Designing a minibinder for a bacterial sensory transduction regulator

A tryptophan on a helix, with a second tryptophan on a nearby loop, marks the site considered here on a sensory transduction regulator from Acetobacteraceae. Every structure and outcome below is a computational prediction, with no experimental measurement behind it.

Target sequence: MSEQITVASEHTLQNPLDLLEGVLSNLNWLFERRSDDEVAAEAPGQWSHYGLFFSWSSELNALYFSCSPDFKAPSNKLNQIYELVCRINERLWMGYFSLENHDNTLLFRHTLLLHGLHTFSVKNAEEMINLALKAWEEYFPAFQFVIWGGKTPLQALESCMFDCQGEA

Starting binder, 71 residues: SLKEAIRKIFRLIMRARDEMRRSDDPAEVLVRLLDRIVEIVDSLGGDVSKELLIEFLEIAPNVYLDVKENR

This is the structural model for those sequences.
Amino acid sequence: MSEQITVASEHTLQNPLDLLEGVLSNLNWLFERRSDDEVAAEAPGQWSHYGLFFSWSSELNALYFSCSPDFKAPSNKLNQIYELVCRINERLWMGYFSLENHDNTLLFRHTLLLHGLHTFSVKNAEEMINLALKAWEEYFPAFQFVIWGGKTPLQALESCMFDCQGEA
Amino acid sequence: SLKEAIRKIFRLIMRARDEMRRSDDPAEVLVRLLDRIVEIVDSLGGDVSKELLIEFLEIAPNVYLDVKENR
């Protein structure tokens, strides 16, 4: 593995966003370095184009990542979408879905802690991005069943062929 | 498989939604989408295909209405 960096906890000598820009460029995705600490990008997908946002905190040695589709939760479905999000998150090892209360944006979020001598590699960046894309590819249909199909969250997950525990 | 068919139909729906947003005639896009959905569901056969068709014949027009209406 020839392309990795070591993140130093005392000094911000290496910024993981610099490596991340290389990954995004190799994918031929549009991106913008907004500051030393922020990158925004756009990824293609089966359901939607996705907005990607990366934020580096040298103080926390943490890399925050979010992935949102070109799709907002309609106001009349918010309670059902909250329930769906909670039910999906129970199935996830890493990352989580959320609903941003400001503008009803659906998000998948994940934060990596890069303390001390931990390394951040091209493969780590690709795996982080794929975590979100795979989550959206798997669960986006359940959101569609709730929003356009009039289904409850349990019905939507059942219709997507997920194992569901029907609780009364 | 059924899961693969459901996902294929939703991919078509989302592509049609994007096309409807750009089209002068989004109703024509809806008609083409419905034809394609029927083809996929017919290939599955049996009672499962009937239930699936009913569900997507509800979903696809709702997507069209969302595109037409400012919500």
């Amino acid at each position: 593995m020839s392309e990795q960096i070591t993140v130093a906890s005392e000094h911000t000598l290496q910024n993981p966003l610099d490596l991340l820009e290389g990954v995004l460029s190799n994918l031929n995705w549009l991106f913008e370095r907004r500051s030393d600490d922020e990158v925004a990008a756009e990824a293609p997908g089966q359901w939607s184009h996705y907005g990607l946002f990366f934020s580096w905190s040298s103080e926390l040695n943490a890399l925050y990542f979010s992935c949102s589709p070109d799709f907002k939760a309609p106001s009349n479905k918010l309670n059902q979408i909250y329930e769906l999000v909670c039910r999906i998150n129970e199935r996830l090892w890493m990352g989580y879905f959320s609903l941003e209360n400001h503008d009803n944006t659906l998000l998948f979020r994940h934060t990596l802690l890069l303390h001390g001598l931990h390394t951040f590699s091209v493969k780590n960046a690709e795996e982080m991005i794929n975590l979100a894309l795979k989550a959206w590819e798997e669960y986006f249909p359940a959101f569609q069943f709730v929003i356009w199909g009039g289904k409850t969250p349990l019905q939507a997950l059942e219709s997507c062929m997920f194992d569901c525990q029907g609780e009364a | 498989s059924l899961k693969e068919a459901i996902r294929k139909i939703f991919r078509l729906i989302m592509r049609a939604r994007d096309e409807m947003r750009r089209s002068d005639d989004p109703a024509e896009v809806l008609v083409r989408l419905l034809d394609r959905i029927v083809e996929i569901v017919d290939s599955l056969g049996g009672d499962v295909s009937k239930e699936l068709l009913i569900e997507f014949l509800e979903i696809a027009p709702n997507v069209y209405l969302d595109v037409k209406e400012n919500r």

The helical tryptophan is the target's Trp148, and the one on the loop is Trp47. The binder's first helix lays Phe10 and Met14 against Trp47 and its neighbours, while its third helix brings Ile59, Asn62 and Val63 to Trp148. The target's Asp70, Glu138 and Lys151 add charge to this aromatic site. Each round edits the baseline, meaning the best design so far, and is compared with it.

Q: What does M14N + D18R + E58L do?

A: Predicted binding is improved. On the binder's first helix, Asp18 sat near the like-charged target Asp70, whereas Arg18 hydrogen bonds to the backbone of target Trp47, as binder Arg17 now does too. Asn14 gives up methionine's contacts with target Phe140 and Trp148, but keeps Trp47 and hydrogen bonds to Gln144. On the third helix, Leu58 settles against target Gly149, which glutamate only grazed. Relief of charge repulsion may help, though no edit can be credited alone. All three enter the baseline.

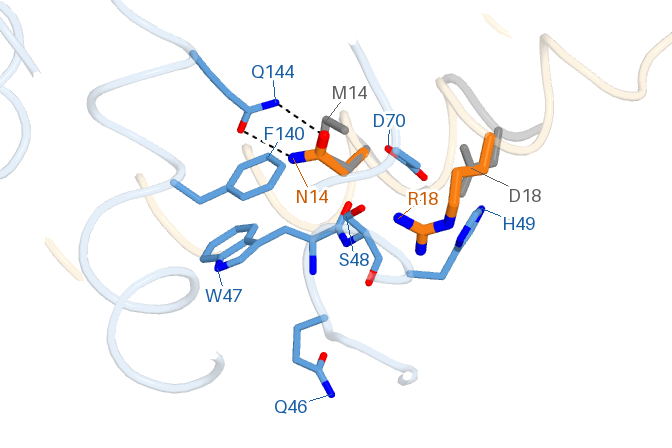
M14N and D18R near target Trp47, Asp70, Phe140 and Gln144, with old side chains gray, new ones orange and target residues blue. Each close-up shows one of several predicted models, with close polar atoms joined by dashes; the text counts only contacts that most of the models share.

Q: How does D66Y, on the third helix, fare?

A: It is predicted to strengthen binding. In the baseline, Asp66 only brushes target Trp148. Tyr66 rests against the target's Phe71 and Trp148 and hydrogen bonds to its Lys72 backbone. A ring with a polar tip probably suits this mix of aromatic surface and exposed backbone. Although binder Lys3 loses its salt bridge to target Glu138, the edit is carried forward.

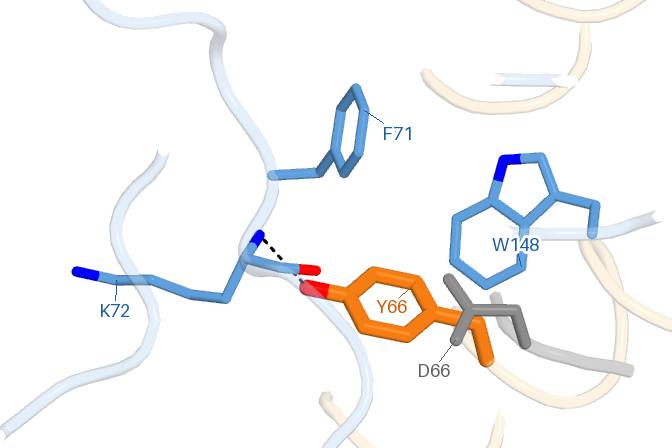
D66Y with target Phe71, Lys72 and Trp148.

Q: What follows from F10L, on the first helix?

A: Predicted affinity is lower. Phe10 spans the target's Trp47, Pro141, Gln144 and Phe145, and leucine no longer reaches Gln144. The smaller side chain is still hydrophobic, but likely fills this aromatic patch less well. Phe10 stays.

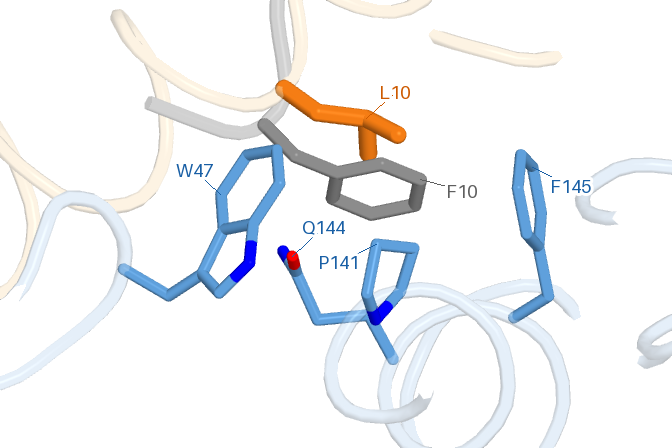
F10L among target Trp47, Pro141, Gln144 and Phe145.

Q: What about L2D + V48K + V63I?

A: Predicted binding is reduced, and the edits are dropped. Binder positions 2 and 48 have no lasting target contact before or after, and Ile63 meets target Trp148 as valine did. Elsewhere, binder Ile6, Arg7 and Arg17 lose their packing against target Phe145, Trp47 and Phe71 respectively, while binder Glu55 gains a salt bridge to target Lys151. The first helix may sit differently, but the responsible edit is unclear.

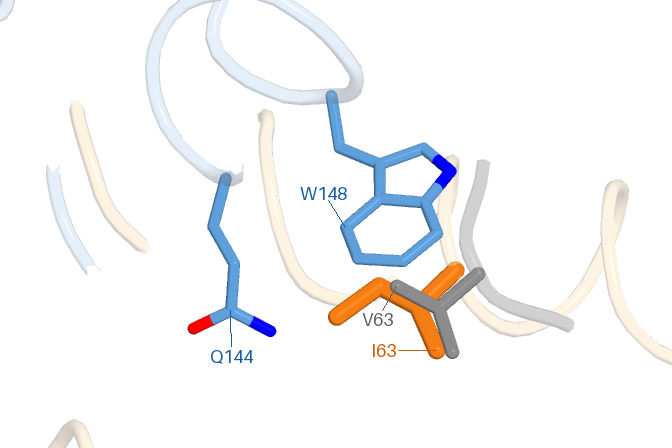
V63I beside target Gln144 and Trp148.

Q: How does I6K, on the first helix, compare?

A: This edit is predicted to weaken binding. Ile6 lies against target Phe145. Lysine instead touches target Phe162 and hydrogen bonds to the Ser159 backbone. These new contacts apparently do not repay the loss of hydrophobic cover on Phe145, so Ile6 is retained.

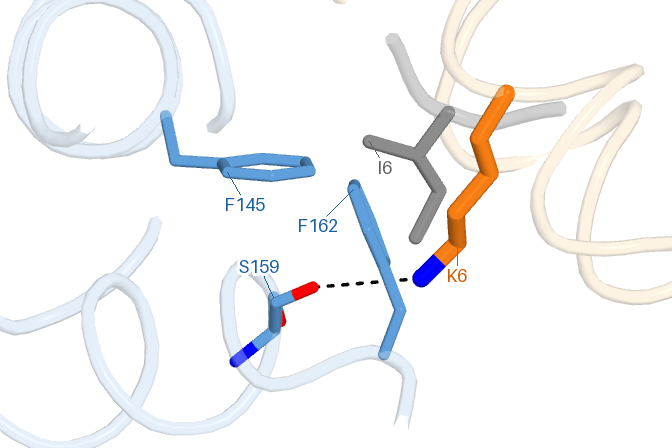
I6K with target Phe145, Ser159 and Phe162.

Q: What happens with R17S, further along that helix?

A: Predicted affinity is much lower. Arg17 hydrogen bonds to the target's Trp47 backbone, forms a salt bridge with Asp70 and leans on Phe71. Serine, presumably too short to reach these loop residues, holds no stable contact. Binder Arg21 also loses its hydrogen bond to the target's Asp70 backbone. The baseline stands.

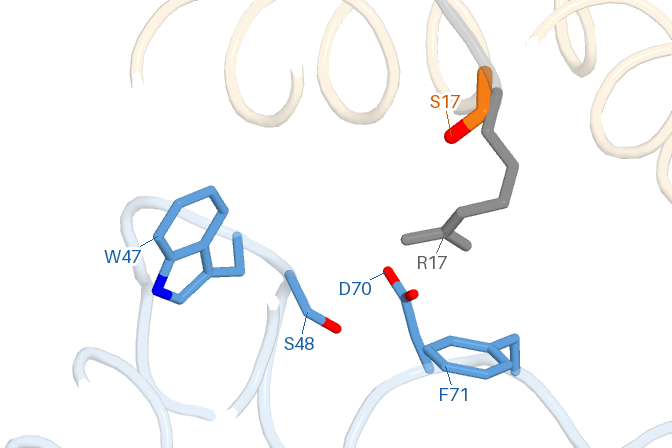
R17S near target Trp47, Ser48, Asp70 and Phe71.

Q: What is the effect of F10I + L58F + V63Y?

A: Predicted binding is greatly reduced, and the set is discarded. In the baseline, Phe10 occupies the patch between target Trp47 and Phe145, Leu58 meets target Gly149, and Val63 meets target Trp148. The variant cannot be placed reliably, so its contacts are unknown. Removing one ring and adding two elsewhere could spoil the fit, but the edits cannot be judged separately.

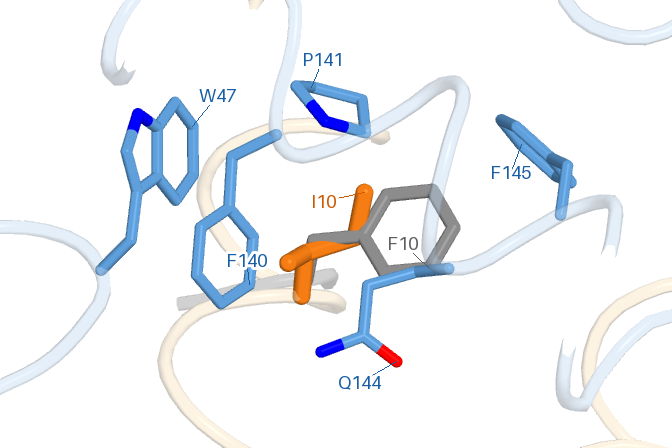
F10I with target Trp47, Phe140, Pro141, Gln144 and Phe145.

Q: How does L2H + R7K + N62F turn out?

A: It is predicted to weaken binding sharply. Arg7 rests on target Trp47 and hydrogen bonds to the Glu137 backbone, whereas Lys7 only skims Trp47. Phe62 keeps contact with target Trp148 but lacks asparagine's hydrogen bond to its backbone. Binder position 2 remains unengaged. The lost backbone bonds are plausible causes, though neither is isolated, and none of the edits is kept.

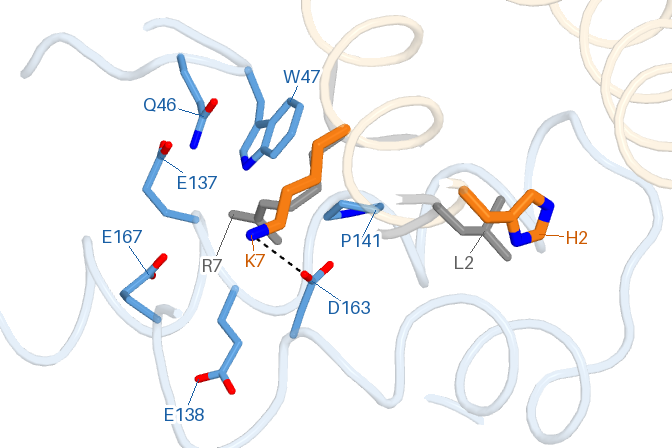
R7K and L2H, with target residues including Trp47, Glu137, Asp163 and Glu167.

Q: What does E55L, on the third helix, do?

A: Predicted affinity is far lower. Glu55 lies along the target's Phe145 and Lys151 and hydrogen bonds to its Gly150 backbone. No trustworthy arrangement emerges for the variant. Leucine's side chain can neither make that bond nor complement the lysine's charge, which may explain the result. Glu55 remains.

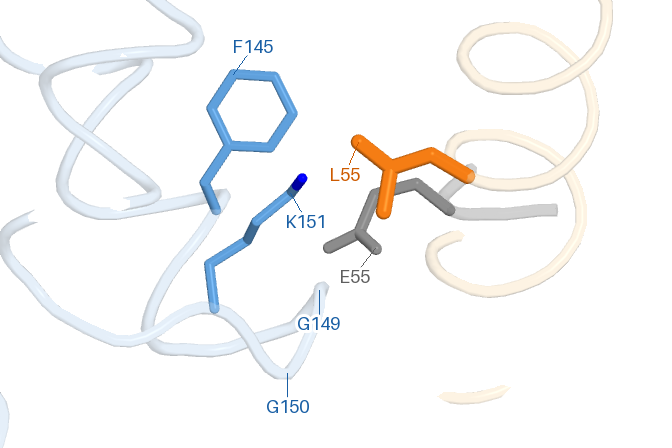
E55L beside target Phe145, Gly149, Gly150 and Lys151.

Q: And E55R + N62L + V63T, all on the third helix?

A: Predicted binding is severely reduced, with the complex too uncertain to assign contacts. Arginine puts a positive charge where Glu55 adjoined target Lys151. Leucine cannot reproduce Asn62's hydrogen bond to target Trp148, and threonine adds polarity where Val63 touched that residue. Any of these could contribute, and all are set aside.

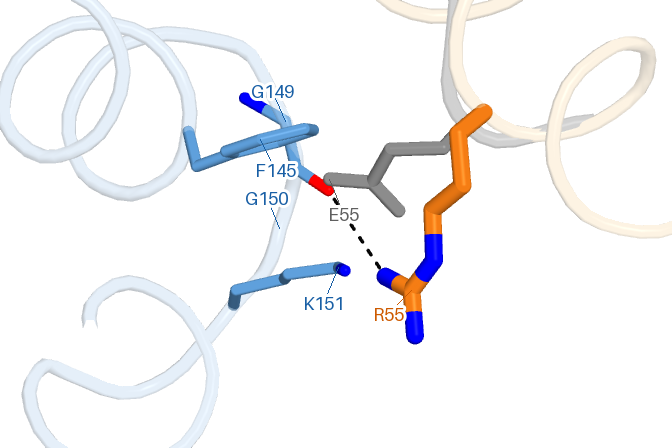
E55R with target Phe145, Gly149, Gly150 and Lys151.

Q: What comes of R17K + E55L + V63I?

A: The combination is predicted to weaken binding greatly and is not adopted. It alters binder residues that meet the target at Asp70, Lys151 and Trp148 respectively, and yields no dependable model of the new contacts. E55L causes a large predicted loss alone, so this round says little about the other two edits.

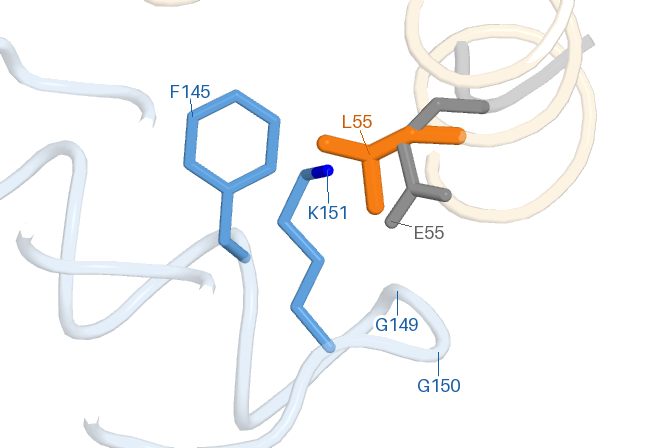
E55L near target Phe145, Gly150 and Lys151, with the variant laid onto the earlier design's pose.

Q: How does R7F, on the first helix, fare?

A: Predicted binding is essentially unchanged. Phe7 keeps arginine's contact with target Trp47 and adds Pro141, but gives up the hydrogen bond to the target's Glu137 backbone. Extra nonpolar contact may offset the lost polar one. The baseline keeps Arg7.

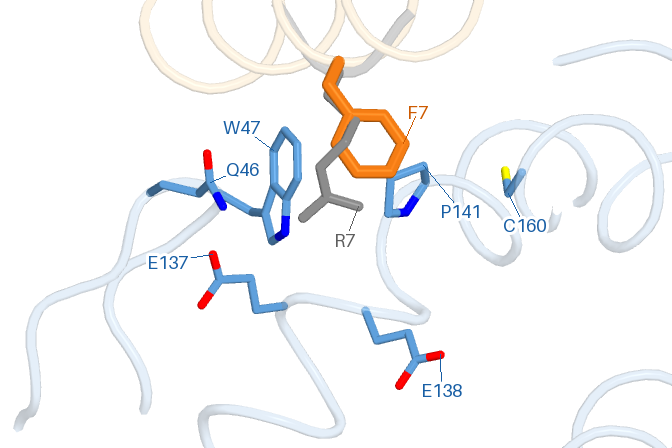
R7F with target Gln46, Trp47, Glu137 and Pro141.

Q: What happens with L2P + R21E + S49G?

A: Predicted affinity is about the same. Binder positions 2 and 49 hold no persistent target contact in either form. Arg21 has a salt bridge and a backbone hydrogen bond with target Asp70, and Glu21 has neither. Those interactions therefore seem dispensable, unless the other edits compensate. Nothing is carried forward.

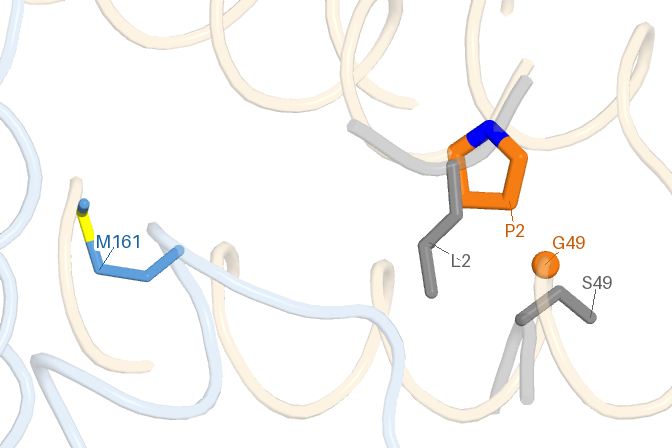
L2P and S49G, shown with target Met161.

Q: What is the result of N14V, on the first helix?

A: Predicted binding is strongly reduced. Valine keeps asparagine's contact with target Trp47 and even adds Phe140. However, binder Arg17 loses its hydrogen bond to the Trp47 backbone, and binder Glu55 stops resting on target Lys151. A branched, nonpolar side chain here may disturb how the binder seats. Asn14 stays.

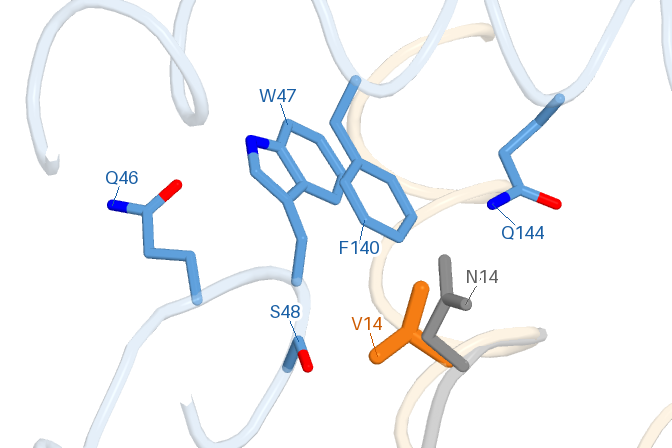
N14V among target Trp47, Ser48, Phe140 and Gln144.

Q: How does R11K + R17K + N62T compare?

A: Predicted affinity is much lower, so the baseline holds. Lys11 preserves arginine's contacts with target Gln46 and Trp47 and adds a salt bridge to Glu137. Lys17 lies against target Trp148, abandoning Trp47, Asp70 and Phe71. Thr62 scarcely reaches Trp148 and loses the backbone hydrogen bond. The contacts point to binder positions 17 and 62, although the round does not separate the edits.

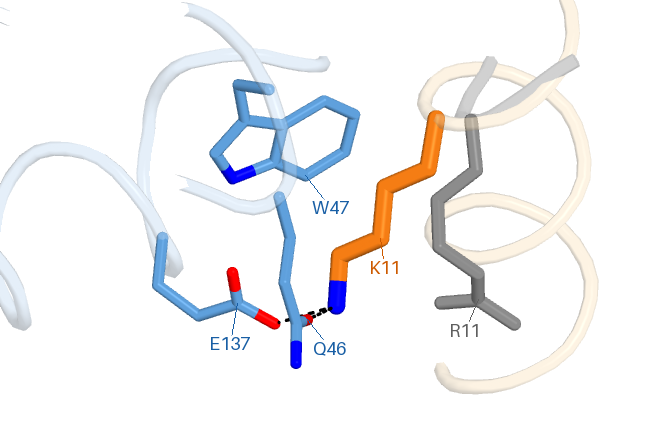
R11K beside target Gln46, Trp47 and Glu137.

Q: What does R17L do?

A: It is predicted to weaken binding by a wide margin and is rejected. Leucine makes only glancing contact with target Trp148, in place of arginine's links to Trp47, Asp70 and Phe71. Binder Tyr66 also loses target Phe71, and binder Leu58 loses target Gly149. Taken with serine and the lysine combinations, this suggests a need for arginine's reach and its charged, hydrogen-bonding tip.

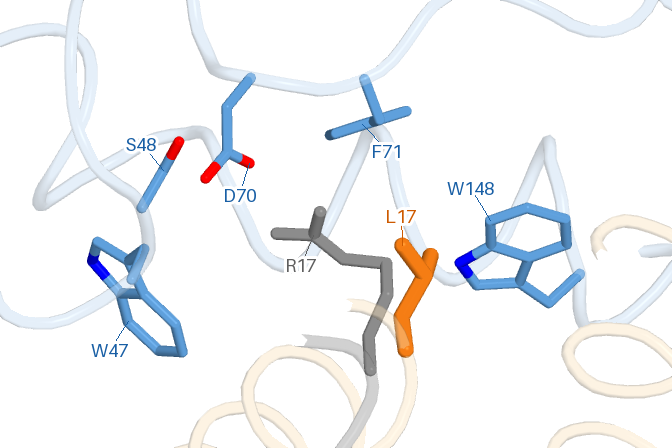
R17L with target Trp47, Asp70, Phe71 and Trp148.

Q: What about L2E, at the start of the first helix?

A: Predicted binding is effectively unchanged. Neither side chain engages the target steadily, which probably explains the tolerance. Binder Arg17 loses contact with target Phe71, as it does with R7F, hinting that its polar interactions matter more. Leu2 is kept.

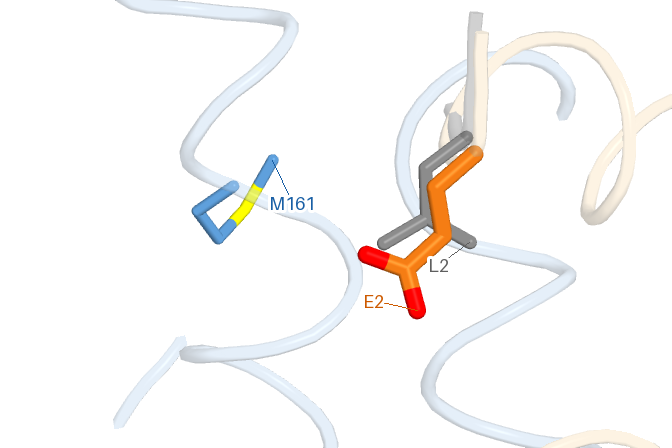
L2E, shown with target Met161.

The best design overall comes from the second round and carries M14N + D18R + E58L + D66Y. Its predicted affinity is much higher than that of the starting binder, and its interface is modelled with confidence.

Final binder: SLKEAIRKIFRLINRARREMRRSDDPAEVLVRLLDRIVEIVDSLGGDVSKELLIEFLLIAPNVYLYVKENR

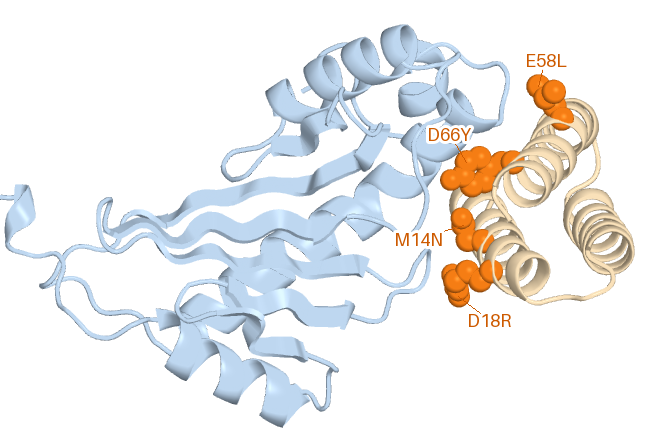
The whole final complex, with the target pale blue, the binder pale orange and side chains that differ from the start as orange spheres.

For this target, the predictions favor a binder that covers the aromatic residues while hydrogen bonding to the backbone around them. On the first helix, that means hydrophobic Ile6 against target Phe145, aromatic Phe10 between target Trp47 and Phe145, and especially Arg17, linking target Trp47 and Asp70. Polar Asn14 is preferred to valine. Arg18 replaces a negative charge near target Asp70, though its benefit is seen only in combination.

On the third helix, the predictions favor Glu55 beside target Gly150 and Lys151, and Tyr66 against target Phe71 and Trp148. Nonpolar Leu58, Ile59 and Val63 cover the target around Trp148 and Gly149, and Asn62 bonds to the backbone there, but none of these four is tested alone.

Binder positions 2 and 21 appear more tolerant, and position 7 accepts phenylalanine as well as arginine. The predictions argue against replacing Arg17 or Glu55, shrinking Phe10, putting lysine at position 6, or assuming that an added contact makes up for a lost backbone hydrogen bond.